# A Minibinder against the Ribonuclease P Protein Component of *Terrimonas ferruginea*

The target is the ribonuclease P protein component of *Terrimonas ferruginea*, and the binder is a 63-residue minibinder.

Target sequence: MRHTLNKTQRLKSRKLIGRLFDKGRSFSFPPFRAYYLLDEDQAHGGENLLFGTGASSRHFKRAVDRNRIKRLIREAYRLQCGELRLQMKTVPLKLTVFVLYTGRDLPVYAEIAARMDLLLKKLSGVVEQQSGSAS

Starting binder sequence: ESERRFTFRIPEPDEAAILLIIALAKLNSGNPEEAIESIEEAAELIESEAKDGDYIDVEIIIN

Predicted structure:
């Protein structure tokens, strides 16, 4: 495209974001804020559980600190996500999760791991309720 | 190969988190180029409206 986005295209993008905002959900879960989208699985080859994480430059100006935060959260997720991944294989749903670190201080791994365990259990409950399964 | 990671930056208002969810959902549906384009379009729009913004360093994990 030779042209940048004009104002009409920008307004259409904002409307799309607004519609998708209705489907996405978020909640505070210190030291995280969790965002997730649970939708029908179209069975088109992708993983049906996706994870992302992030750290804000506002609170952590040094890239090394933001990279450490993301690394700790990634490791906790990788070690603990097994049950949720197995659960997701039994339902016709896709779950997309994004975990933003909102703590004021650099975290220690033990704190991250403990909160990740509880977060993943909460998400498992959300999936269970949406699938209509009695647990 | 069993794990792929994508890193990028997006503007930091609350809408940035929604854009991340949209992009992640598009990656989860098997549309990675479309997801990246969506993030870039929305980030460009947000940045043009917000003159001074912090950003979020993002990492997405694909298995």
């Amino acid at each position: 495209m030779r042209h940048t986005l004009n104002k009409t295209q920008r307004l259409k993008s904002r409307k799309l974001i607004g519609r998708l905002f209705d489907k996405g959900r978020s909640f505070s879960f210190p030291p995280f804020r969790a965002y997730y989208l649970l939708d029908e699985d179209q069975a088109h080859g992708g993983e049906n559980l996706l994870f992302g994480t992030g750290a804000s430059s506002r609170h952590f100006k040094r890239a090394v600190d933001r990279n450490r935060i993301k690394r700790l959260i990634r490791e906790a997720y990788r070690l603990q996500c097994g049950e949720l991944r197995l659960q997701m294989k039994t339902v016709p749903l896709k779950l997309t999760v994004f975990v933003l670190y909102t703590g004021r201080d650099l975290p220690v791994y033990a704190e991250i791991a403990a909160r990740m365990d509880l977060l993943l259990k909460k998400l498992s409950g959300v999936v269970e309720q949406q699938s209509g399964s009695a647990s | 190969e069993s794990e792929r990671r994508f890193t990028f930056r997006i503007p930091e208002p609350d809408e940035a988190a929604i854009l991340l969810i949209i992009a992640l959902a598009k990656l989860n549906s098997g549309n990675p180029e479309e997801a990246i384009e969506s993030i870039e379009e929305a980030a460009e729009l947000i940045e043009s409206e917000a003159k001074d913004g912090d950003y979020i360093d993002v990492e997405i994990i694909i298995n």

The structures and the effects on binding described here are all computed, read from a structure prediction model's scoring of the interface; none is measured.

The site on the target combines a greasy surface with a basic rim. Leu16, Ile17, Leu20 and Phe21 lie on a helix, while Tyr35, Leu37, Phe98 and Leu100 lie on strands. Arg58, Lys61, Arg66, Lys70 and Arg74 supply positive charge. One target strand, around Phe51 to Ser57, has a free edge. In the starting design, the binder's second strand (Tyr55 to Ile62) pairs with that edge, and its acidic residues face the basic rim.

## 1. A23S + K26Q + D52S

The first step changes two residues on the binder's first helix, Ala23 and Lys26, and one loop residue, Asp52. None of the three has a steady contact with the target.

The new design ranks far better and becomes the working design. Gln26 now packs on the target's Leu37 and Lys94 and hydrogen-bonds to Thr96, both side chain and backbone. Ser23 hydrogen-bonds to the backbone of Phe21, while Ser52 still touches nothing. A neutral, polar Gln probably suits a spot beside Lys94 better than a second lysine, but the whole pose also shifts, so the gain cannot be pinned to one mutation.

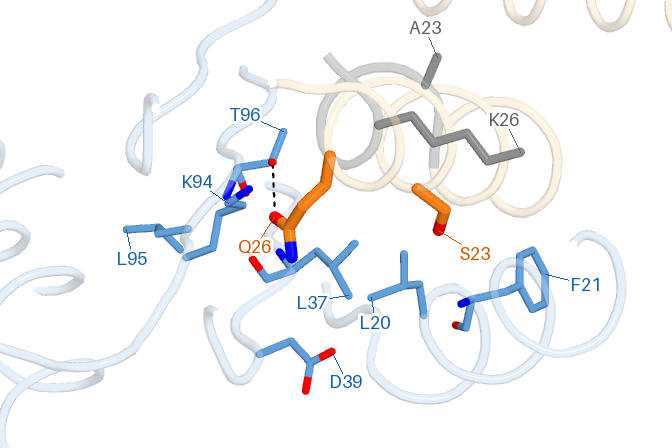
Close-up of K26Q and A23S, with old side chains gray, new ones orange, and the target's Leu20, Phe21, Leu37, Asp39, Lys94, Leu95 and Thr96 blue. Throughout, dashed lines are the polar contacts of just the one model drawn; the description keeps to bonds found in a majority of the models.

## 2. L20Y + Q26L

Both mutations fall on the first helix. Leu20 packs on the target's Phe21, and Gln26 makes the Leu37, Lys94 and Thr96 contacts just described.

Computed binding goes down, and the working design stays as it was. Tyr20 still reaches Phe21 and adds Ile17. Leu26 keeps its packing on Leu37 and Lys94 but loses both hydrogen bonds to Thr96, which a purely hydrophobic side chain cannot make. That loss is the likelier cause, though the two mutations are not separated.

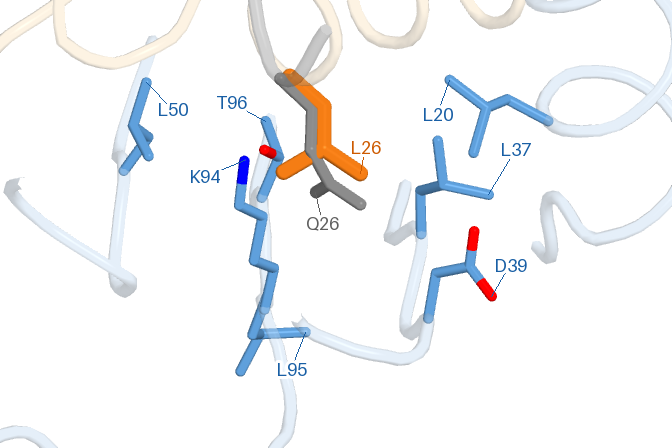
Close-up of Q26L with the target's Leu20, Leu37, Asp39, Leu50, Lys94, Leu95 and Thr96.

## 3. E15P + L27K + E41D

Glu15, on the first helix, forms a salt bridge with the target's Arg33, hydrogen-bonds to Ser26 and packs on Tyr35. Leu27, further along that helix, packs on Leu16, Ile17 and Leu20. Glu41, on the second helix, has no steady contact.

This variant ranks worse and is set aside. Pro15 grazes Tyr35 and Lys27 grazes Phe21, while Asp41 remains without contacts. A charged lysine is probably a poor match for the leucine and isoleucine surface that Leu27 covered, and the salt bridge at position 15 is lost as well.

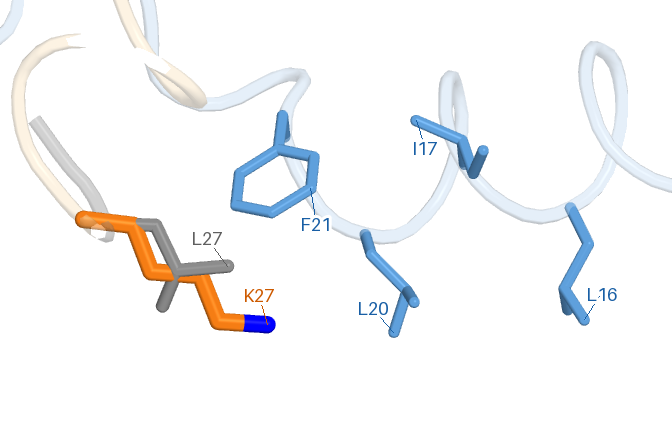
Close-up of L27K with the target's Leu16, Ile17, Leu20 and Phe21.

## 4. Q26E + S38V + Y55R

Gln26 returns, now with an acidic replacement. Ser38, on the second helix, touches nothing. Tyr55, on the second strand, pairs through its backbone with the target's Ser57, and its side chain packs on Ser57 and Arg66 and hydrogen-bonds to Arg66.

The variant is predicted to diminish binding greatly, so the working design is unchanged. The model no longer places the binder with confidence, which leaves no new contacts to read. One plausible factor is that Arg55 would bring positive charge towards Arg66.

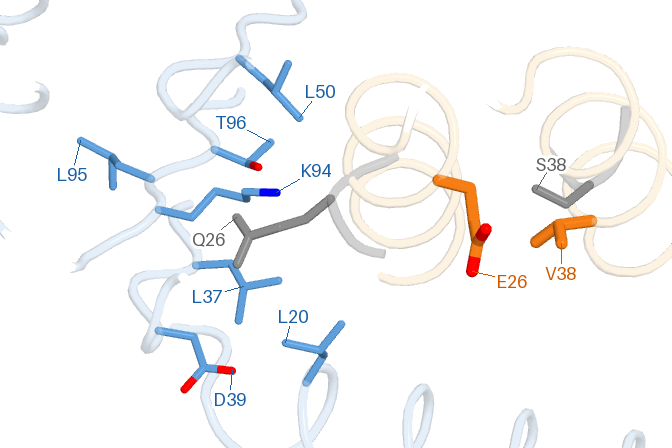
Close-up of Q26E and S38V, laid onto the earlier design's pose, with the target's Leu20, Leu37, Asp39, Leu50, Lys94, Leu95 and Thr96.

## 5. L24Q + I56T + D57E

Leu24, on the first helix, packs on the target's Ile17. On the second strand, Ile56 packs on Gly54 and Leu100, and Asp57 pairs with Ala55 while forming a salt bridge with Arg66.

The trio ranks worse and is not kept. Gln24 picks up new contacts with Leu50, Lys94, Leu95 and Thr96, and Glu57 holds its old ones and adds a salt bridge with Lys70. Thr56, however, loses Leu100. The smaller, more polar side chain may cost hydrophobic contact there, a loss the added polar contacts do not seem to repay.

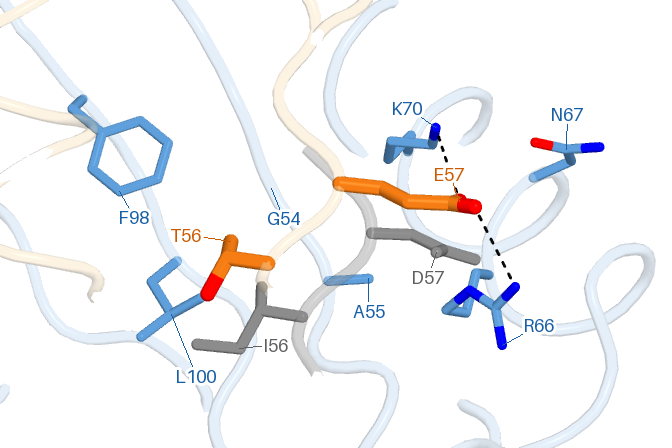
Close-up of D57E and I56T with the target's Gly54, Ala55, Arg66, Asn67, Lys70, Phe98 and Leu100.

## 6. L19K + E34R

Leu19, on the first helix, packs on the target's Phe21, Gly24 and Tyr35. Glu34, on the second helix, touches nothing.

The pair is predicted to boost binding, and both mutations enter the working design. Lys19 still lies against Phe21 and Gly24 but gives up Tyr35, and Arg34 makes no contact. These contacts do not explain the improvement.

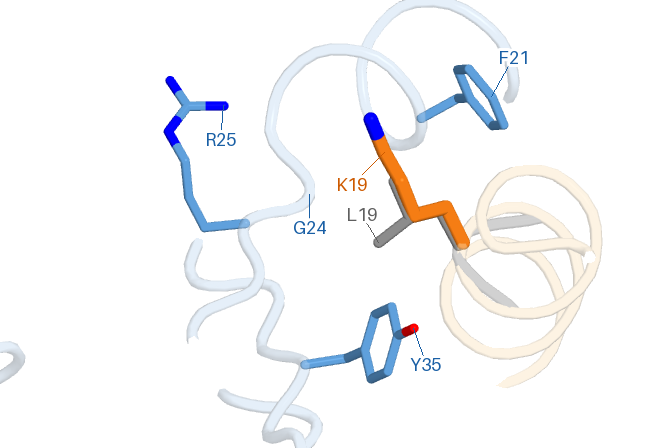
Close-up of L19K with the target's Phe21, Gly24, Arg25 and Tyr35.

## 7. I18L + Y55L

Ile18, on the first helix, packs on the target's Tyr35 and Phe98. Tyr55 again carries its strand pairing with Ser57 and its side-chain contacts with Ser57 and Arg66.

Computed binding goes down sharply, and the working design stands. Leu18 keeps both of its neighbours. Leu55 keeps the backbone pairing but loses every side-chain contact, since leucine cannot hydrogen-bond to Arg66. The likely culprit is therefore position 55.

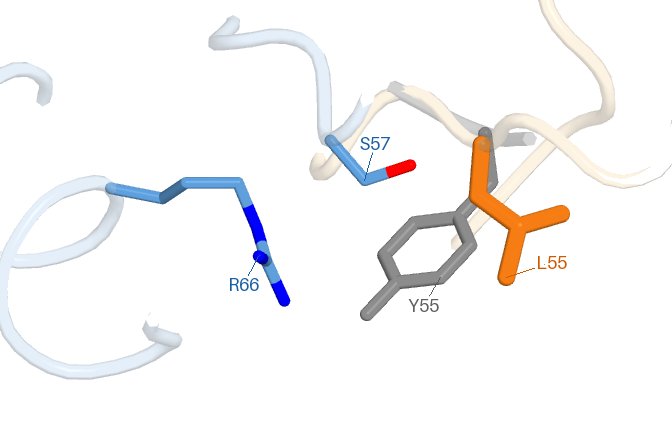
Close-up of Y55L with the target's Ser57 and Arg66.

## 8. E3Q + E12Q + S29T

All three residues sit in loops. Glu3 skims the target's Arg74 and Arg78. Glu12 hydrogen-bonds to Ser56 and forms a salt bridge with Arg58. Ser29 packs on Leu50 and hydrogen-bonds to Lys94.

The result is level with the working design, which is retained. Gln3 and Gln12 have no steady contact, and Thr29 keeps only its hydrogen bond to Lys94. Removing two negative charges explains the lost salt bridge, yet the prediction hardly registers it, so these loop contacts may contribute little.

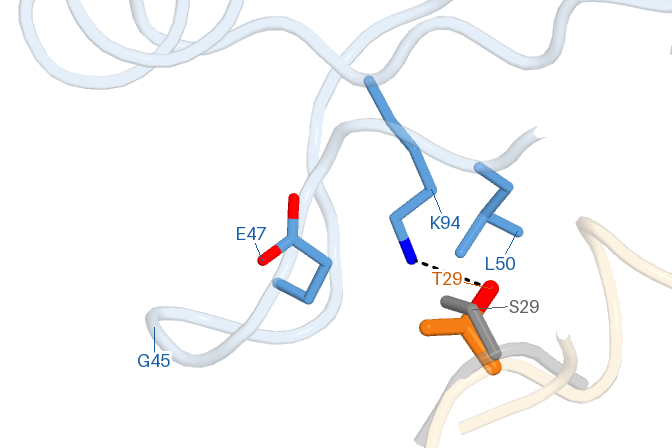
Close-up of S29T with the target's Gly45, Glu47, Leu50 and Lys94.

## 9. E3D + D54E + Y55Q

Glu3 still only skims the basic rim. Asp54, in the loop before the second strand, forms a salt bridge with the target's Arg58. Tyr55 follows it with the contacts already described.

The variant ranks worse and is dropped. Asp3 touches nothing, while Glu54 adds a hydrogen bond to Ser57 and a salt bridge with Lys61. Gln55 retains only the backbone pairing. Losing the aromatic ring's contact with Arg66 probably outweighs the gains at position 54.

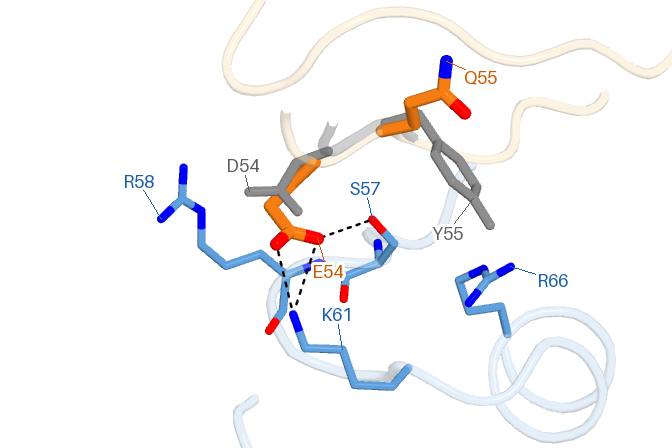
Close-up of Y55Q and D54E with the target's Ser57, Arg58, Lys61 and Arg66.

## 10. P13S + I22L + V58M

Pro13, in a loop, just grazes the target's Arg58. Ile22, on the first helix, packs on Tyr36, Leu37, Thr96 and Phe98. Val58, on the second strand, packs on Phe98.

The variant ranks better, and all three mutations join the working design. Leu22 now packs on Tyr35, Thr96 and Phe98, Met58 stays on Phe98, and Ser13 is free of the target. Both core positions remain hydrophobic, which fits this surface, but the contacts do not show which mutation helps.

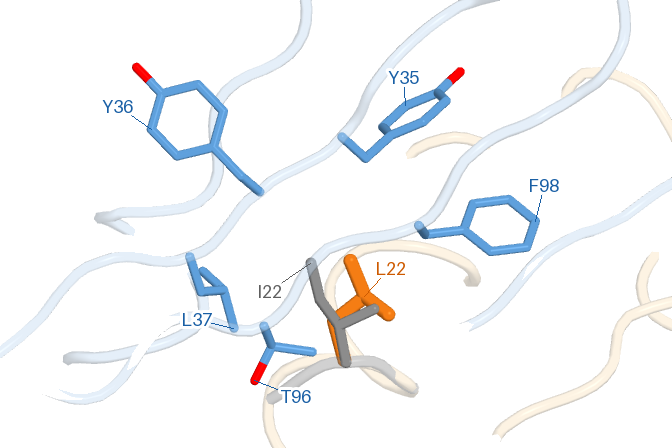
Close-up of I22L with the target's Tyr35, Tyr36, Leu37, Thr96 and Phe98.

## 11. E15K + K19L + Q26E

Three first-helix residues change. Glu15 forms a salt bridge with the target's Arg33 and contacts Tyr35. Lys19 packs on Phe21 and Gly24 and hydrogen-bonds to the backbone of Phe21. Gln26 holds Leu37, Lys94 and Thr96.

Binding is predicted to weaken, and the working design is kept. Lys15 only brushes Tyr35, and Leu19 regains Tyr35 without the hydrogen bond. Glu26 loses its bond to the Thr96 backbone and sits near Asp39. Charge is the probable theme, with lysine replacing the acid that paired with Arg33 and glutamate approaching another acid.

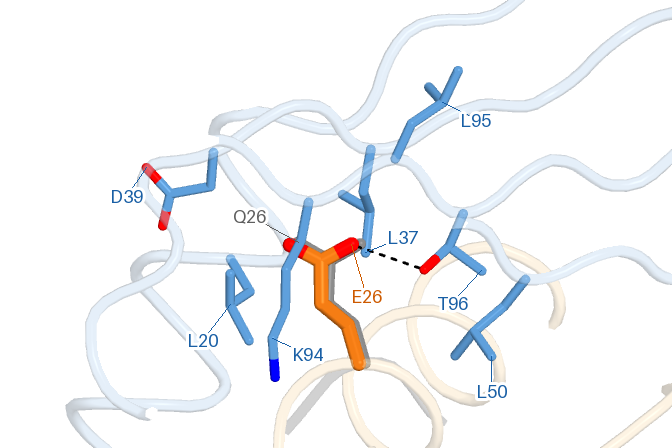
Close-up of Q26E with the target's Leu20, Leu37, Asp39, Leu50, Lys94, Leu95 and Thr96.

## 12. L24W + L27Y + S29D

Leu24 packs on the target's Ile17, and Leu27 on Leu16 and Ile17. Ser29 packs on Leu50 and hydrogen-bonds to Lys94.

This variant ranks far worse and goes no further. Tyr27 adds Ser13 to its contacts and Asp29 gains a salt bridge with Lys94, but Trp24 scarcely meets Ile17. The bulky tryptophan perhaps fits poorly where leucine sat, though the three mutations cannot be told apart.

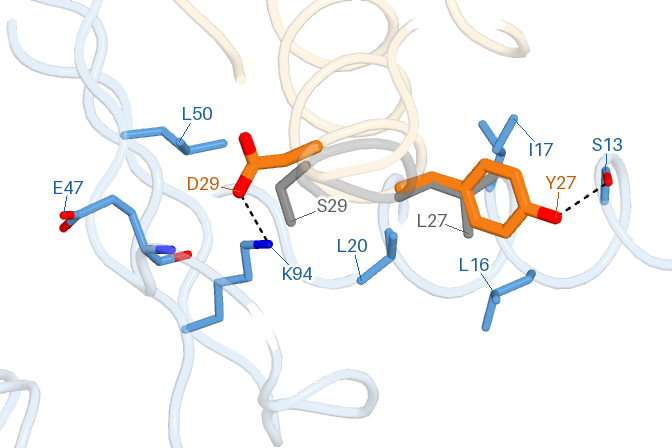
Close-up of S29D and L27Y with the target's Ser13, Leu16, Ile17, Leu20, Glu47, Leu50 and Lys94.

## 13. E15N + E41D + E59K

Glu15 contacts the target's Arg33 and Tyr35, and Glu41 touches nothing. Glu59, on the second strand, pairs with Thr53 through its backbone and forms a salt bridge with Arg74.

Computed binding drops steeply, leaving the working design in place. Asn15 keeps Tyr35 but not the salt bridge, and Asp41 stays idle. Lys59 preserves the strand pairing, yet its positive charge now lies close to Arg74. That repulsion is a likely contributor, and the pose shifts too.

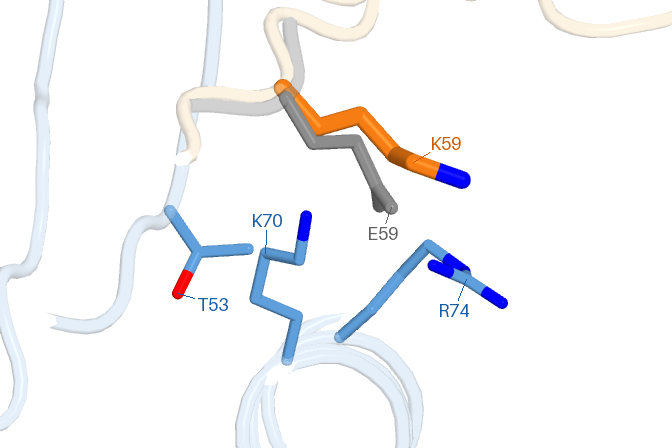
Close-up of E59K with the target's Thr53, Lys70 and Arg74.

## 14. L20I + E59D

Leu20 packs on the target's Phe21, and Glu59 pairs with Thr53 and bridges to Arg74.

The pair ranks far worse and is rejected. Ile20 packs on Ile17 instead of Phe21. Asp59 keeps the strand pairing and forms salt bridges with both Lys70 and Arg74. With charge preserved at position 59, the contacts do not account for so large a fall; the lost Phe21 packing may be part of it.

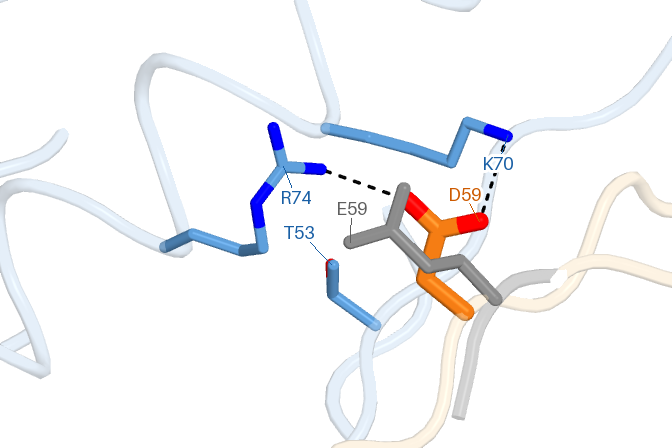
Close-up of E59D with the target's Thr53, Lys70 and Arg74.

## 15. E37D + D54R + E59K

Glu37, on the second helix, barely reaches the target's Arg2. Asp54 hydrogen-bonds to Ser57 and forms a salt bridge with Lys61. Glu59 has its usual bonds to Thr53 and Arg74.

Binding is predicted to be far weaker, and nothing is carried forward. The binder has no reliable placement, so its new contacts cannot be described. Two acids facing a basic rim have become bases, and charge repulsion is the natural suspect.

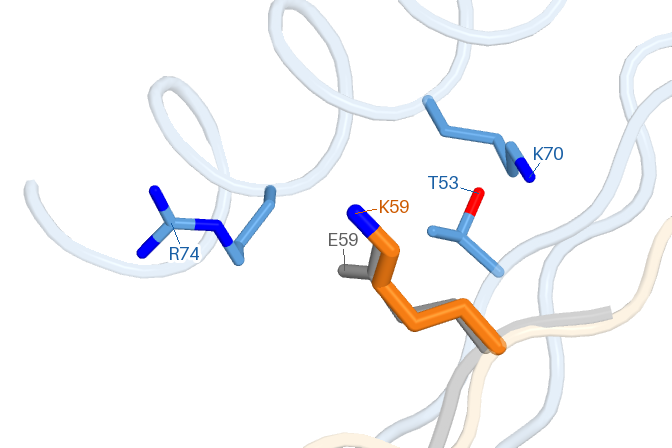
Close-up of E59K with the target's Thr53, Lys70 and Arg74.

## 16. L20I + E41D + D54N

Leu20 packs on the target's Phe21, Glu41 is without contacts, and Asp54 binds Ser57, Arg58 and Lys61.

The variant ranks far worse, and the working design remains. Ile20 again swaps Phe21 for Ile17, and Asp41 is still idle. Asn54 keeps Ser57 and Arg58 but, lacking a charge, loses the salt bridge with Lys61. Either change could contribute.

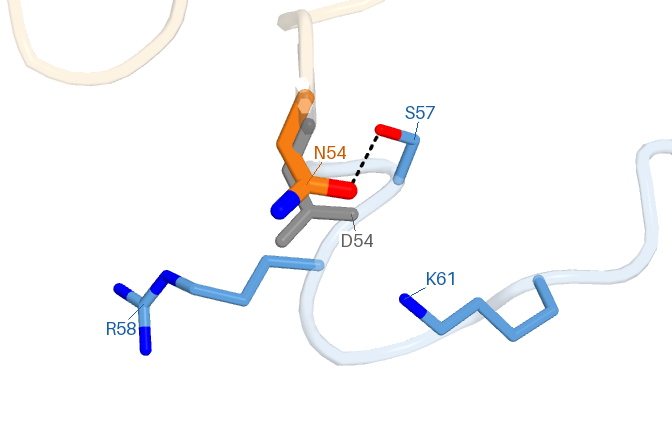
Close-up of D54N with the target's Ser57, Arg58 and Lys61.

## The final design

The best design is the one reached at step 10. It carries A23S, K26Q, D52S, L19K, E34R, P13S, I22L and V58M, and it ranks far better than the start.

Final binder sequence: ESERRFTFRIPESDEAAIKLILSLAQLNSGNPERAIESIEEAAELIESEAKSGDYIDMEIIIN

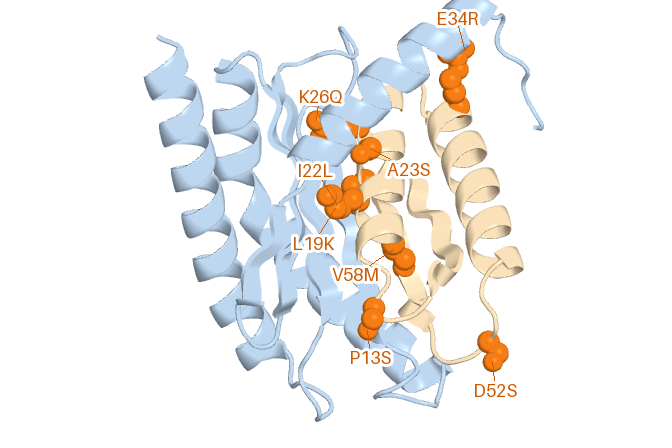
The whole final complex, with the target pale blue, the binder pale orange, and the side chains that differ from the start shown as orange spheres.

## What this target wants from a binder

The predictions favor a binder strand paired with the target's free edge, with side chains suited to the basic rim. Position 55 favors tyrosine: arginine, leucine and glutamine all appear in weaker variants. Position 59 favors glutamate, since lysine and even aspartate come with large losses. Aspartate is the best choice seen at 54, although its replacements were never tested alone. Between these, positions 56 and 58 face hydrophobic surface and suit hydrophobic side chains.

On the first helix, positions 18, 20, 22, 24 and 27 call for hydrophobic residues, with leucine favored at 20, 24 and 27. Position 26 suits glutamine, which combines packing with hydrogen bonds to Thr96; leucine and glutamate both lose part of that. Position 15 favors glutamate opposite Arg33. Serine at 23 and lysine at 19 belong to the best design, but their separate effects are unknown.

The main thing to avoid is positive charge facing Arg58, Lys61, Arg66 or Arg74. Polar or charged replacements in the greasy helix contacts also look unwise. The loop contacts at 3, 12 and 29 tolerate mild changes together, so they seem a lower priority than the strand and the first helix.